Q: The target is a DUF7673 domain-containing protein: MTKNEESLGKLFGAQLVKSLIDIQATKVLRRLVPAALCHTETGGVVGRLLLGLEDGEAHPFNLNDLRRLDPILQDECLLVIALDGTAMLKVRQRIERDDNGRVVWALLNSMWAPKQPNA

The starting antibody Fv, with its heavy chain (HC) and light chain (LC) each numbered sequentially, is: VH: EVQLVQSGAEVKKPGASVKVSCKASGYTFTDYFMHWVRQAPGQGLEWIGYIGTKYGEATYRRKFQGRVTMTADTSTSTVYMELSSLRSEDTAVYYCARPGSEDDYASLAYWGQGTLVTVSS VL: DVQVTQSPSSLSASVGDRVTITCRSSQSDRFLQLLSSISWYLHKPGKAPQLLIYENTKRASGVPDRFSGSGSGTDFTLTISSLQPEDFATYYCQQSLILSVTFGQGTKVEIK

In silico complex, binder last:
Amino acid sequence: MTKNEESLGKLFGAQLVKSLIDIQATKVLRRLVPAALCHTETGGVVGRLLLGLEDGEAHPFNLNDLRRLDPILQDECLLVIALDGTAMLKVRQRIERDDNGRVVWALLNSMWAPKQPNA
Amino acid sequence: EVQLVQSGAEVKKPGASVKVSCKASGYTFTDYFMHWVRQAPGQGLEWIGYIGTKYGEATYRRKFQGRVTMTADTSTSTVYMELSSLRSEDTAVYYCARPGSEDDYASLAYWGQGTLVTVSS
Amino acid sequence: DVQVTQSPSSLSASVGDRVTITCRSSQSDRFLQLLSSISWYLHKPGKAPQLLIYENTKRASGVPDRFSGSGSGTDFTLTISSLQPEDFATYYCQQSLILSVTFGQGTKVEIK
């Protein structure tokens, strides 16, 4: 093995880990999206979290709302936050690449985005 | 249709090496990991490792670390697994296998036909 | 290293029986459990293994609805609601966790 082959091996190893993180982030989102699409208090918490991960300025998220989730769903939300911080793709991109993902993203915004004030 | 076609049976002596090929067709080769799994006579399935075919990165089960090397040739859509320092307990059917989707690296939906490797003196 | 243990190692059953096979993971960390995935395979001598269930509960394409997967955390179950003649085979669970993949030891389902 040459020095260049050794260096390329290290680079490719880092890309494998990033690819696996991206896969896991997508899987967690696929579990969270159904919860967020429910017209419930819980669905609102999850939905606002997903919108906030994409654009926190447009979609501020109240961290206290996590206390309203059951323990399993709370863990799923904490997990997506952790994975999103190191993932290359953002939440919208991950959702939109699934079948009907553009419709899903539009629904999340329709259901949970802040209402614009009347002019 | 996805197809994984493996090289033919091999008979080896202890201490030798074997290199098994797995030629893929019917899909975009670089979009999926490729796994190797073996089954010794009377035994269960044993995972050996997987390789990312785009960049050639591989991960091996610890017991095979140092004896196994996986490579991918994108020009021929072929993955190779080489196992060295063969012992009689390496006698097994060796399978290549591919995940069902790009977003699933380990749920093995497509399998090669298997390659029998026999290690005997 | 994560260990994956199937139970039972073998069983005898008749056509029409409900069959339950369990798979237990040694992974105790709740976040790593959420990152893990269980798959189930059917294997007959002389043939390649066949994927039945992936992501704990999802049936693979073409798999009959008598096969179902359930469970979370450390305990997972494959259920065959009404055993058919073609279902006599060895079944394997598989846990994947990022850079590691582990098969269970297998469960042989034999005709009674």

A: All structures and binding effects here come from predictions of the complex, not from measurements.

Q: What does HC D103V + LC L34H do to the starting design?

A: The pair is predicted to destabilize the complex. It removes a negative charge from CDR-H3 and makes a CDR-L1 position more polar. Neither design has a reliable placement on the target, so contacts cannot explain the result. The start remains the reference, the best design so far.

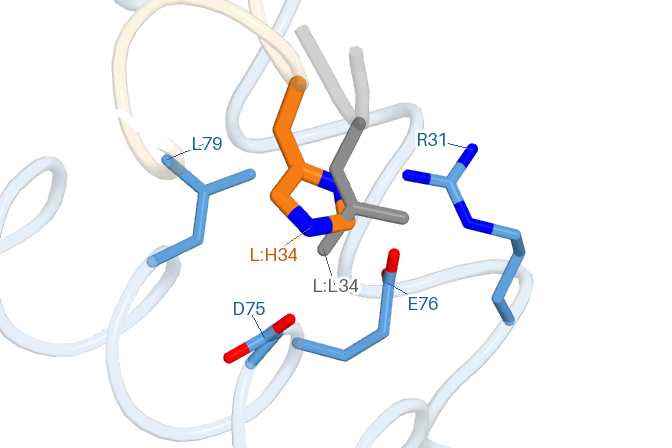
LC L34H with target R31, D75, E76 and L79, showing the old side chain in gray, the new one in orange and target residues in blue. Here and below, any dashes link polar atoms that lie close in one sampled model; the text goes by what most predictions agree on, which may be fewer bonds.

Q: What about LC I98L?

A: It is predicted to stabilize the complex greatly, and this variant becomes the reference. The antibody now adopts a defined pose, with this CDR-L3 leucine just grazing target L20 and Q24. Such light contact does not explain so large a gain. Moving the side-chain branch away from the backbone may help the loop settle.

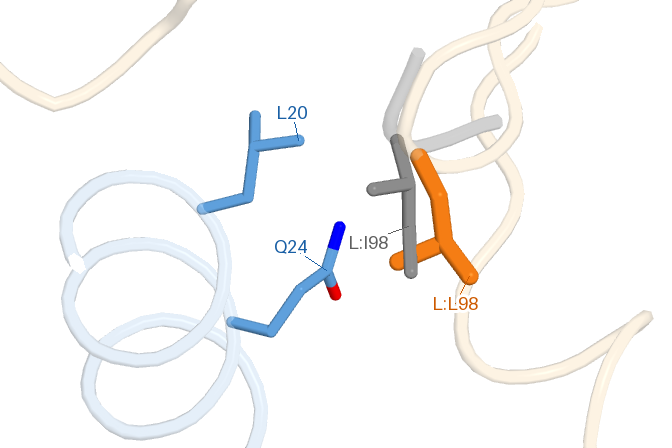
LC I98L with target L20 and Q24.

Q: And LC L98D, at the same position?

A: Aspartate is predicted to destabilize the complex, so leucine stays. It still brushes target L20 but no longer reaches Q24. Elsewhere, HC D103 and HC D104 gain salt bridges to target R97 and K27, respectively, while HC E57 loses its packing on target Q15 and its hydrogen bonds to the Q15 and L16 backbone. A charge beside a nonpolar helix residue may shift the pose at a cost the new bridges cannot repay.

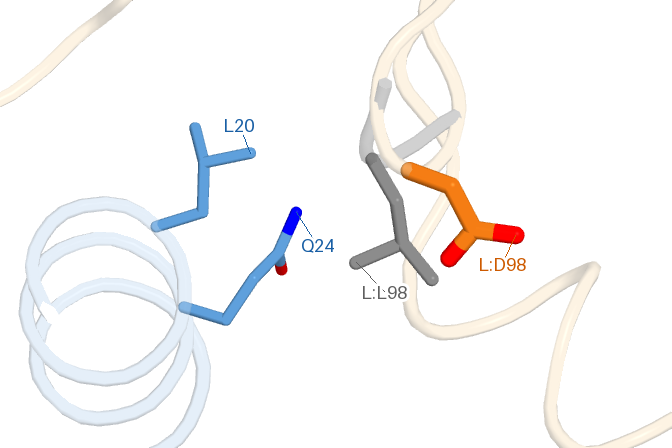
LC L98D with target L20 and Q24.

Q: How does HC T53P fare?

A: Predicted stability is about the same, and the reference is kept. Neither threonine nor proline makes lasting contact with the target from this CDR-H2 position, and the loop seems to tolerate the more rigid residue.

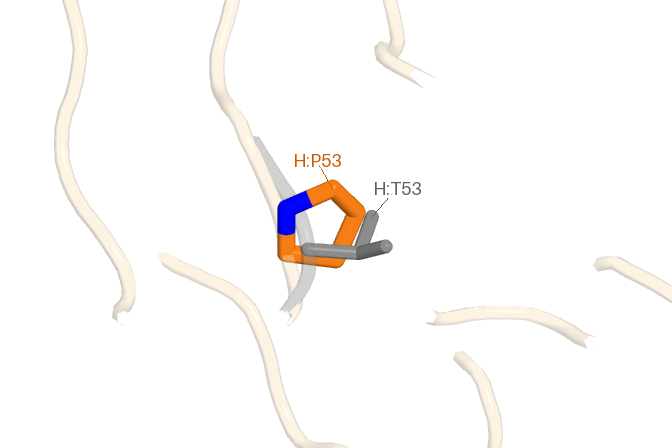
HC T53P, with no target residue close enough to draw.

Q: What happens with HC G52L + LC S37G?

A: Together they are predicted to stabilize the complex, and both join LC I98L in the reference. In CDR-H2, HC L52 rests against target L16, where glycine had no consistent contact. LC position 37, in CDR-L1, has none before or after. HC D104 also gains a salt bridge to target K27, and LC L98 settles against target L20. Covering a hydrophobic side chain is a plausible benefit, but the new glycine could also relax its loop, and this step cannot separate the two.

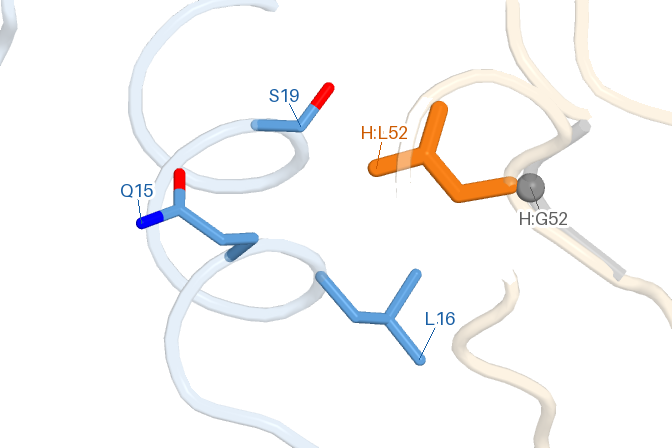
HC G52L with target Q15, L16 and S19.

Q: What does LC L34V do?

A: A large destabilization is predicted, so the reference stands. LC L34 lies against target D75, E76 and L79 and makes a backbone hydrogen bond with target R31. Valine keeps only the L79 contact. It is probably too short to span this patch, and its branch near the backbone may disturb CDR-L1.

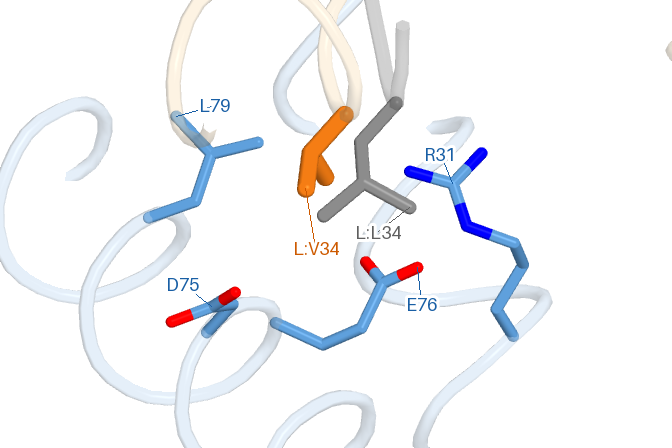
LC L34V with target R31, D75, E76 and L79.

Q: And LC L99F?

A: It leaves predicted stability essentially unchanged and is not carried forward. The CDR-L3 leucine sits against target F12, L16 and L20, and phenylalanine keeps those while adding V17. This hydrophobic patch appears to accept either side chain without rewarding the extra contact.

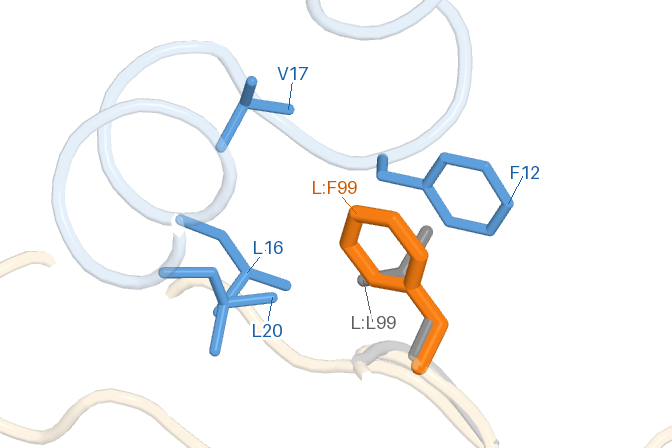
LC L99F with target F12, L16, V17 and L20.

Q: How does LC R30N + LC L98F compare?

A: This step is predicted to destabilize the complex, and neither mutation is kept. LC R30 lies along target D75 and forms a salt bridge with it, whereas asparagine has no lasting target contact. LC F98 touches target L20 and Q24 as leucine does, and LC F31 gains contact with target L79. The lost charge pair is a likely cause, though the bulkier ring may contribute.

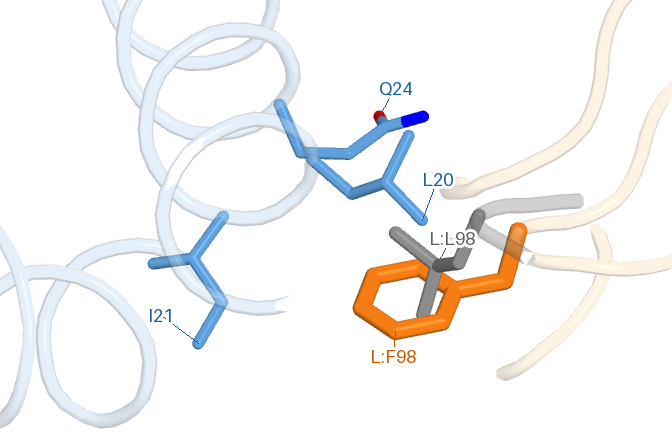
LC L98F with target L20, I21 and Q24.

Q: What is the effect of HC T59G?

A: It is predicted to destabilize the complex sharply, so threonine stays. HC T59 presses on target L16, which glycine hardly reaches, and HC F33 also loses contact with target I23. Removing the side chain probably uncovers part of target L16 and may loosen CDR-H2.

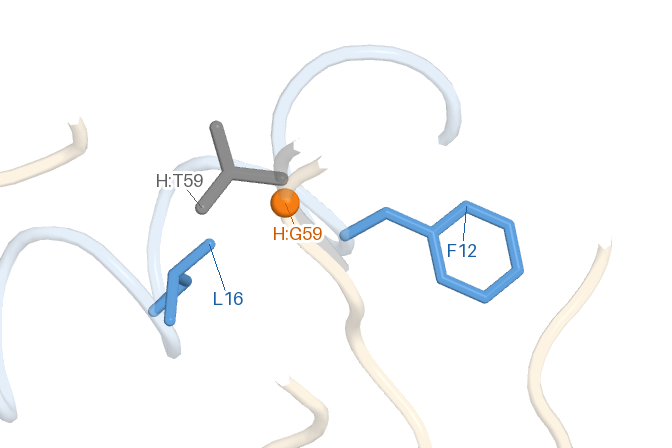
HC T59G with target F12 and L16.

Q: What about HC T28S?

A: The complex is predicted to be about as stable as before, and the reference is unchanged. Neither residue at this CDR-H1 position steadily engages the target, which may be why losing a methyl group matters little.

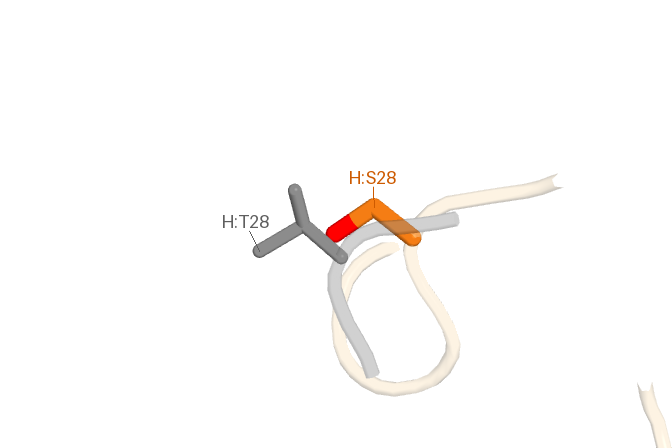
HC T28S, with no target residue near enough to show.

Q: What follows from LC L35N + LC E55W?

A: Strong destabilization is predicted, and both are dropped. In the reference, LC L35 contacts target Q24 and L79 and makes a backbone hydrogen bond with Q24, while LC E55, in CDR-L2, only skims target K27. The variant cannot be placed reliably, so its contacts are unknown. A polar residue at a packing site, a bulky ring replacing an acid near lysine, or both could be responsible.

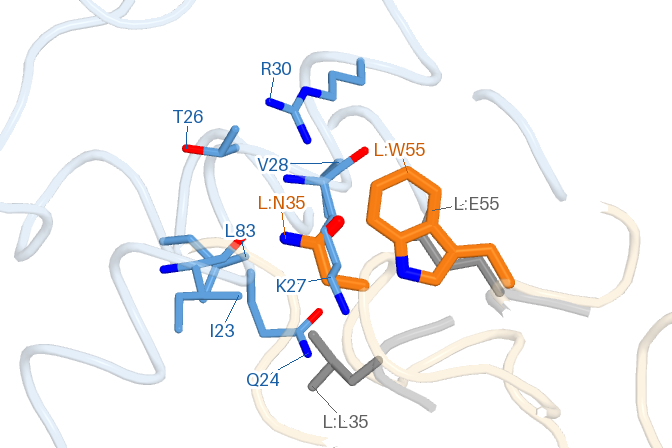
LC L35N + LC E55W laid onto the reference pose, with target I23, Q24, T26, K27, V28, R30 and L83.

Q: How does LC R30Y turn out?

A: Tyrosine is predicted to destabilize the complex greatly, so arginine stays. The ring still lies against target D75, but a hydrogen bond replaces the salt bridge. Nearby, LC F31 loses target L78, and LC L34 loses target D75 and E76. As with the asparagine variant, this suggests that a positive charge helps anchor CDR-L1 at this acidic site.

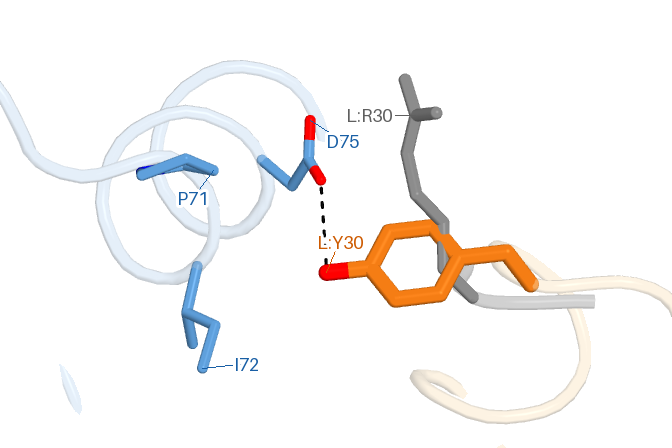
LC R30Y with target P71, I72 and D75.

Q: And LC L35I?

A: The prediction is a less stable complex, and leucine is retained. Isoleucine preserves the backbone hydrogen bond with target Q24 and the packing against Q24 and L79. However, HC F33 loses target L20, and HC D104 loses its salt bridge to target K27. Local contacts do not explain the result, but the different branching may nudge the whole antibody.

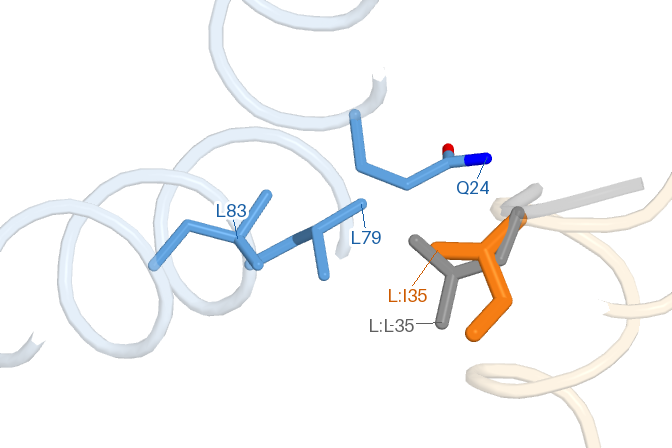
LC L35I with target Q24, L79 and L83.

Q: What does HC Y55F change?

A: Predicted stability barely moves, and the reference holds. Either ring rests on target Q15, so the hydroxyl seems dispensable. HC F33 loses contact with target L20 here too, without evident cost.

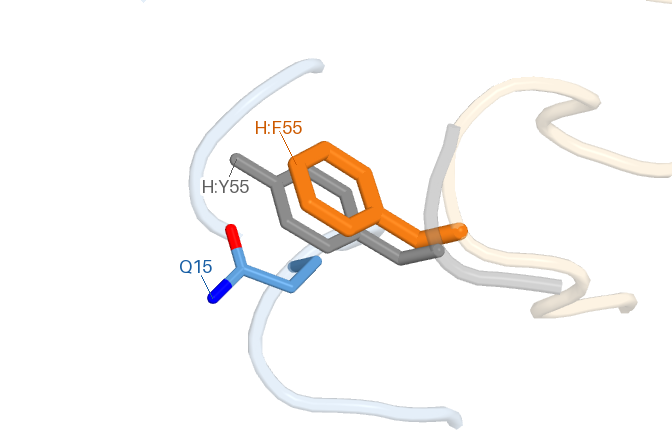
HC Y55F with target Q15.

Q: What about HC Y50W?

A: It is predicted to destabilize the complex and is not adopted. Tyrosine contacts target L16, while tryptophan reaches L20 as well, and HC Y105 gains a hydrogen bond to target Q24. Yet HC L52 and LC L99 both lose target L16, and HC F33 loses target I23. The larger ring seems to make its contacts by displacing its neighbors.

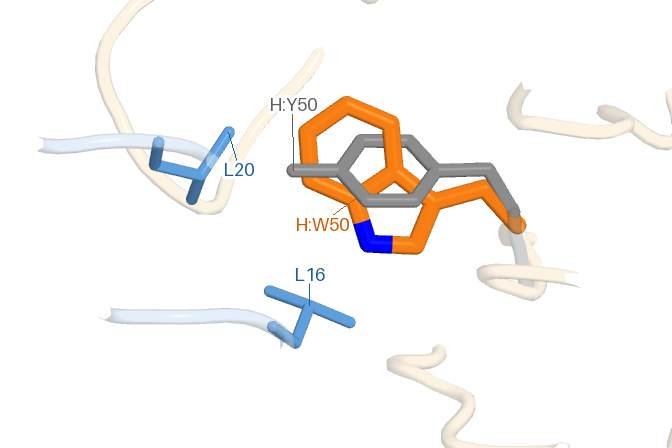
HC Y50W with target L16 and L20.

Q: Which design ranks highest overall?

A: The one carrying HC G52L + LC S37G + LC I98L. It is predicted to form a far more stable complex than the start, with moderate confidence in the modelled interface. Its sequence is: VH: EVQLVQSGAEVKKPGASVKVSCKASGYTFTDYFMHWVRQAPGQGLEWIGYILTKYGEATYRRKFQGRVTMTADTSTSTVYMELSSLRSEDTAVYYCARPGSEDDYASLAYWGQGTLVTVSS VL: DVQVTQSPSSLSASVGDRVTITCRSSQSDRFLQLLSGISWYLHKPGKAPQLLIYENTKRASGVPDRFSGSGSGTDFTLTISSLQPEDFATYYCQQSLLLSVTFGQGTKVEIK

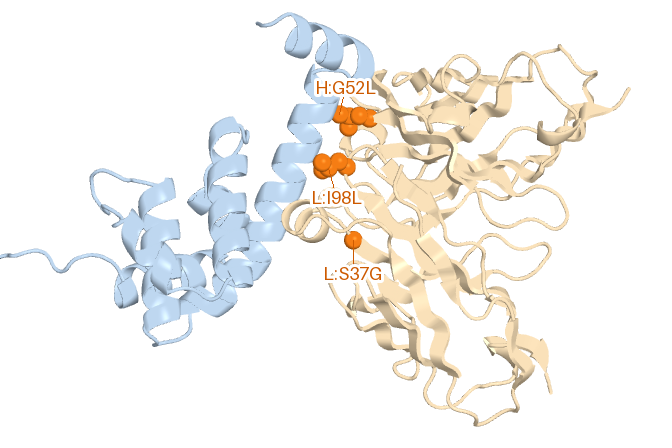
The whole final complex, with the target in pale blue, the binder in pale orange and the side chains that differ from the start as orange spheres.

Q: What does this target want from a binder?

A: The predictions favor a snug nonpolar cover over target F12, L16, L20 and I23. HC F33, HC Y50, HC L52, HC T59 and LC L99 surround target L16, while HC Y105 and LC L98 meet target L20. Leucine is preferred at LC 98, whereas phenylalanine is tolerated at LC 99 and HC 55.

Around target D75 and L79, they favor arginine at LC 30 and leucines at LC 34 and LC 35. Acidic side chains complete the modelled interface: HC E57 bonds to the backbone of target Q15 and L16, HC D103 pairs with target R30 and R97, and HC D104 with target K27.

They disfavor shrinking LC L34 or HC T59, neutralizing LC R30, putting an acid at LC 98, using isoleucine at LC 35 or LC 98, and enlarging HC Y50 to tryptophan.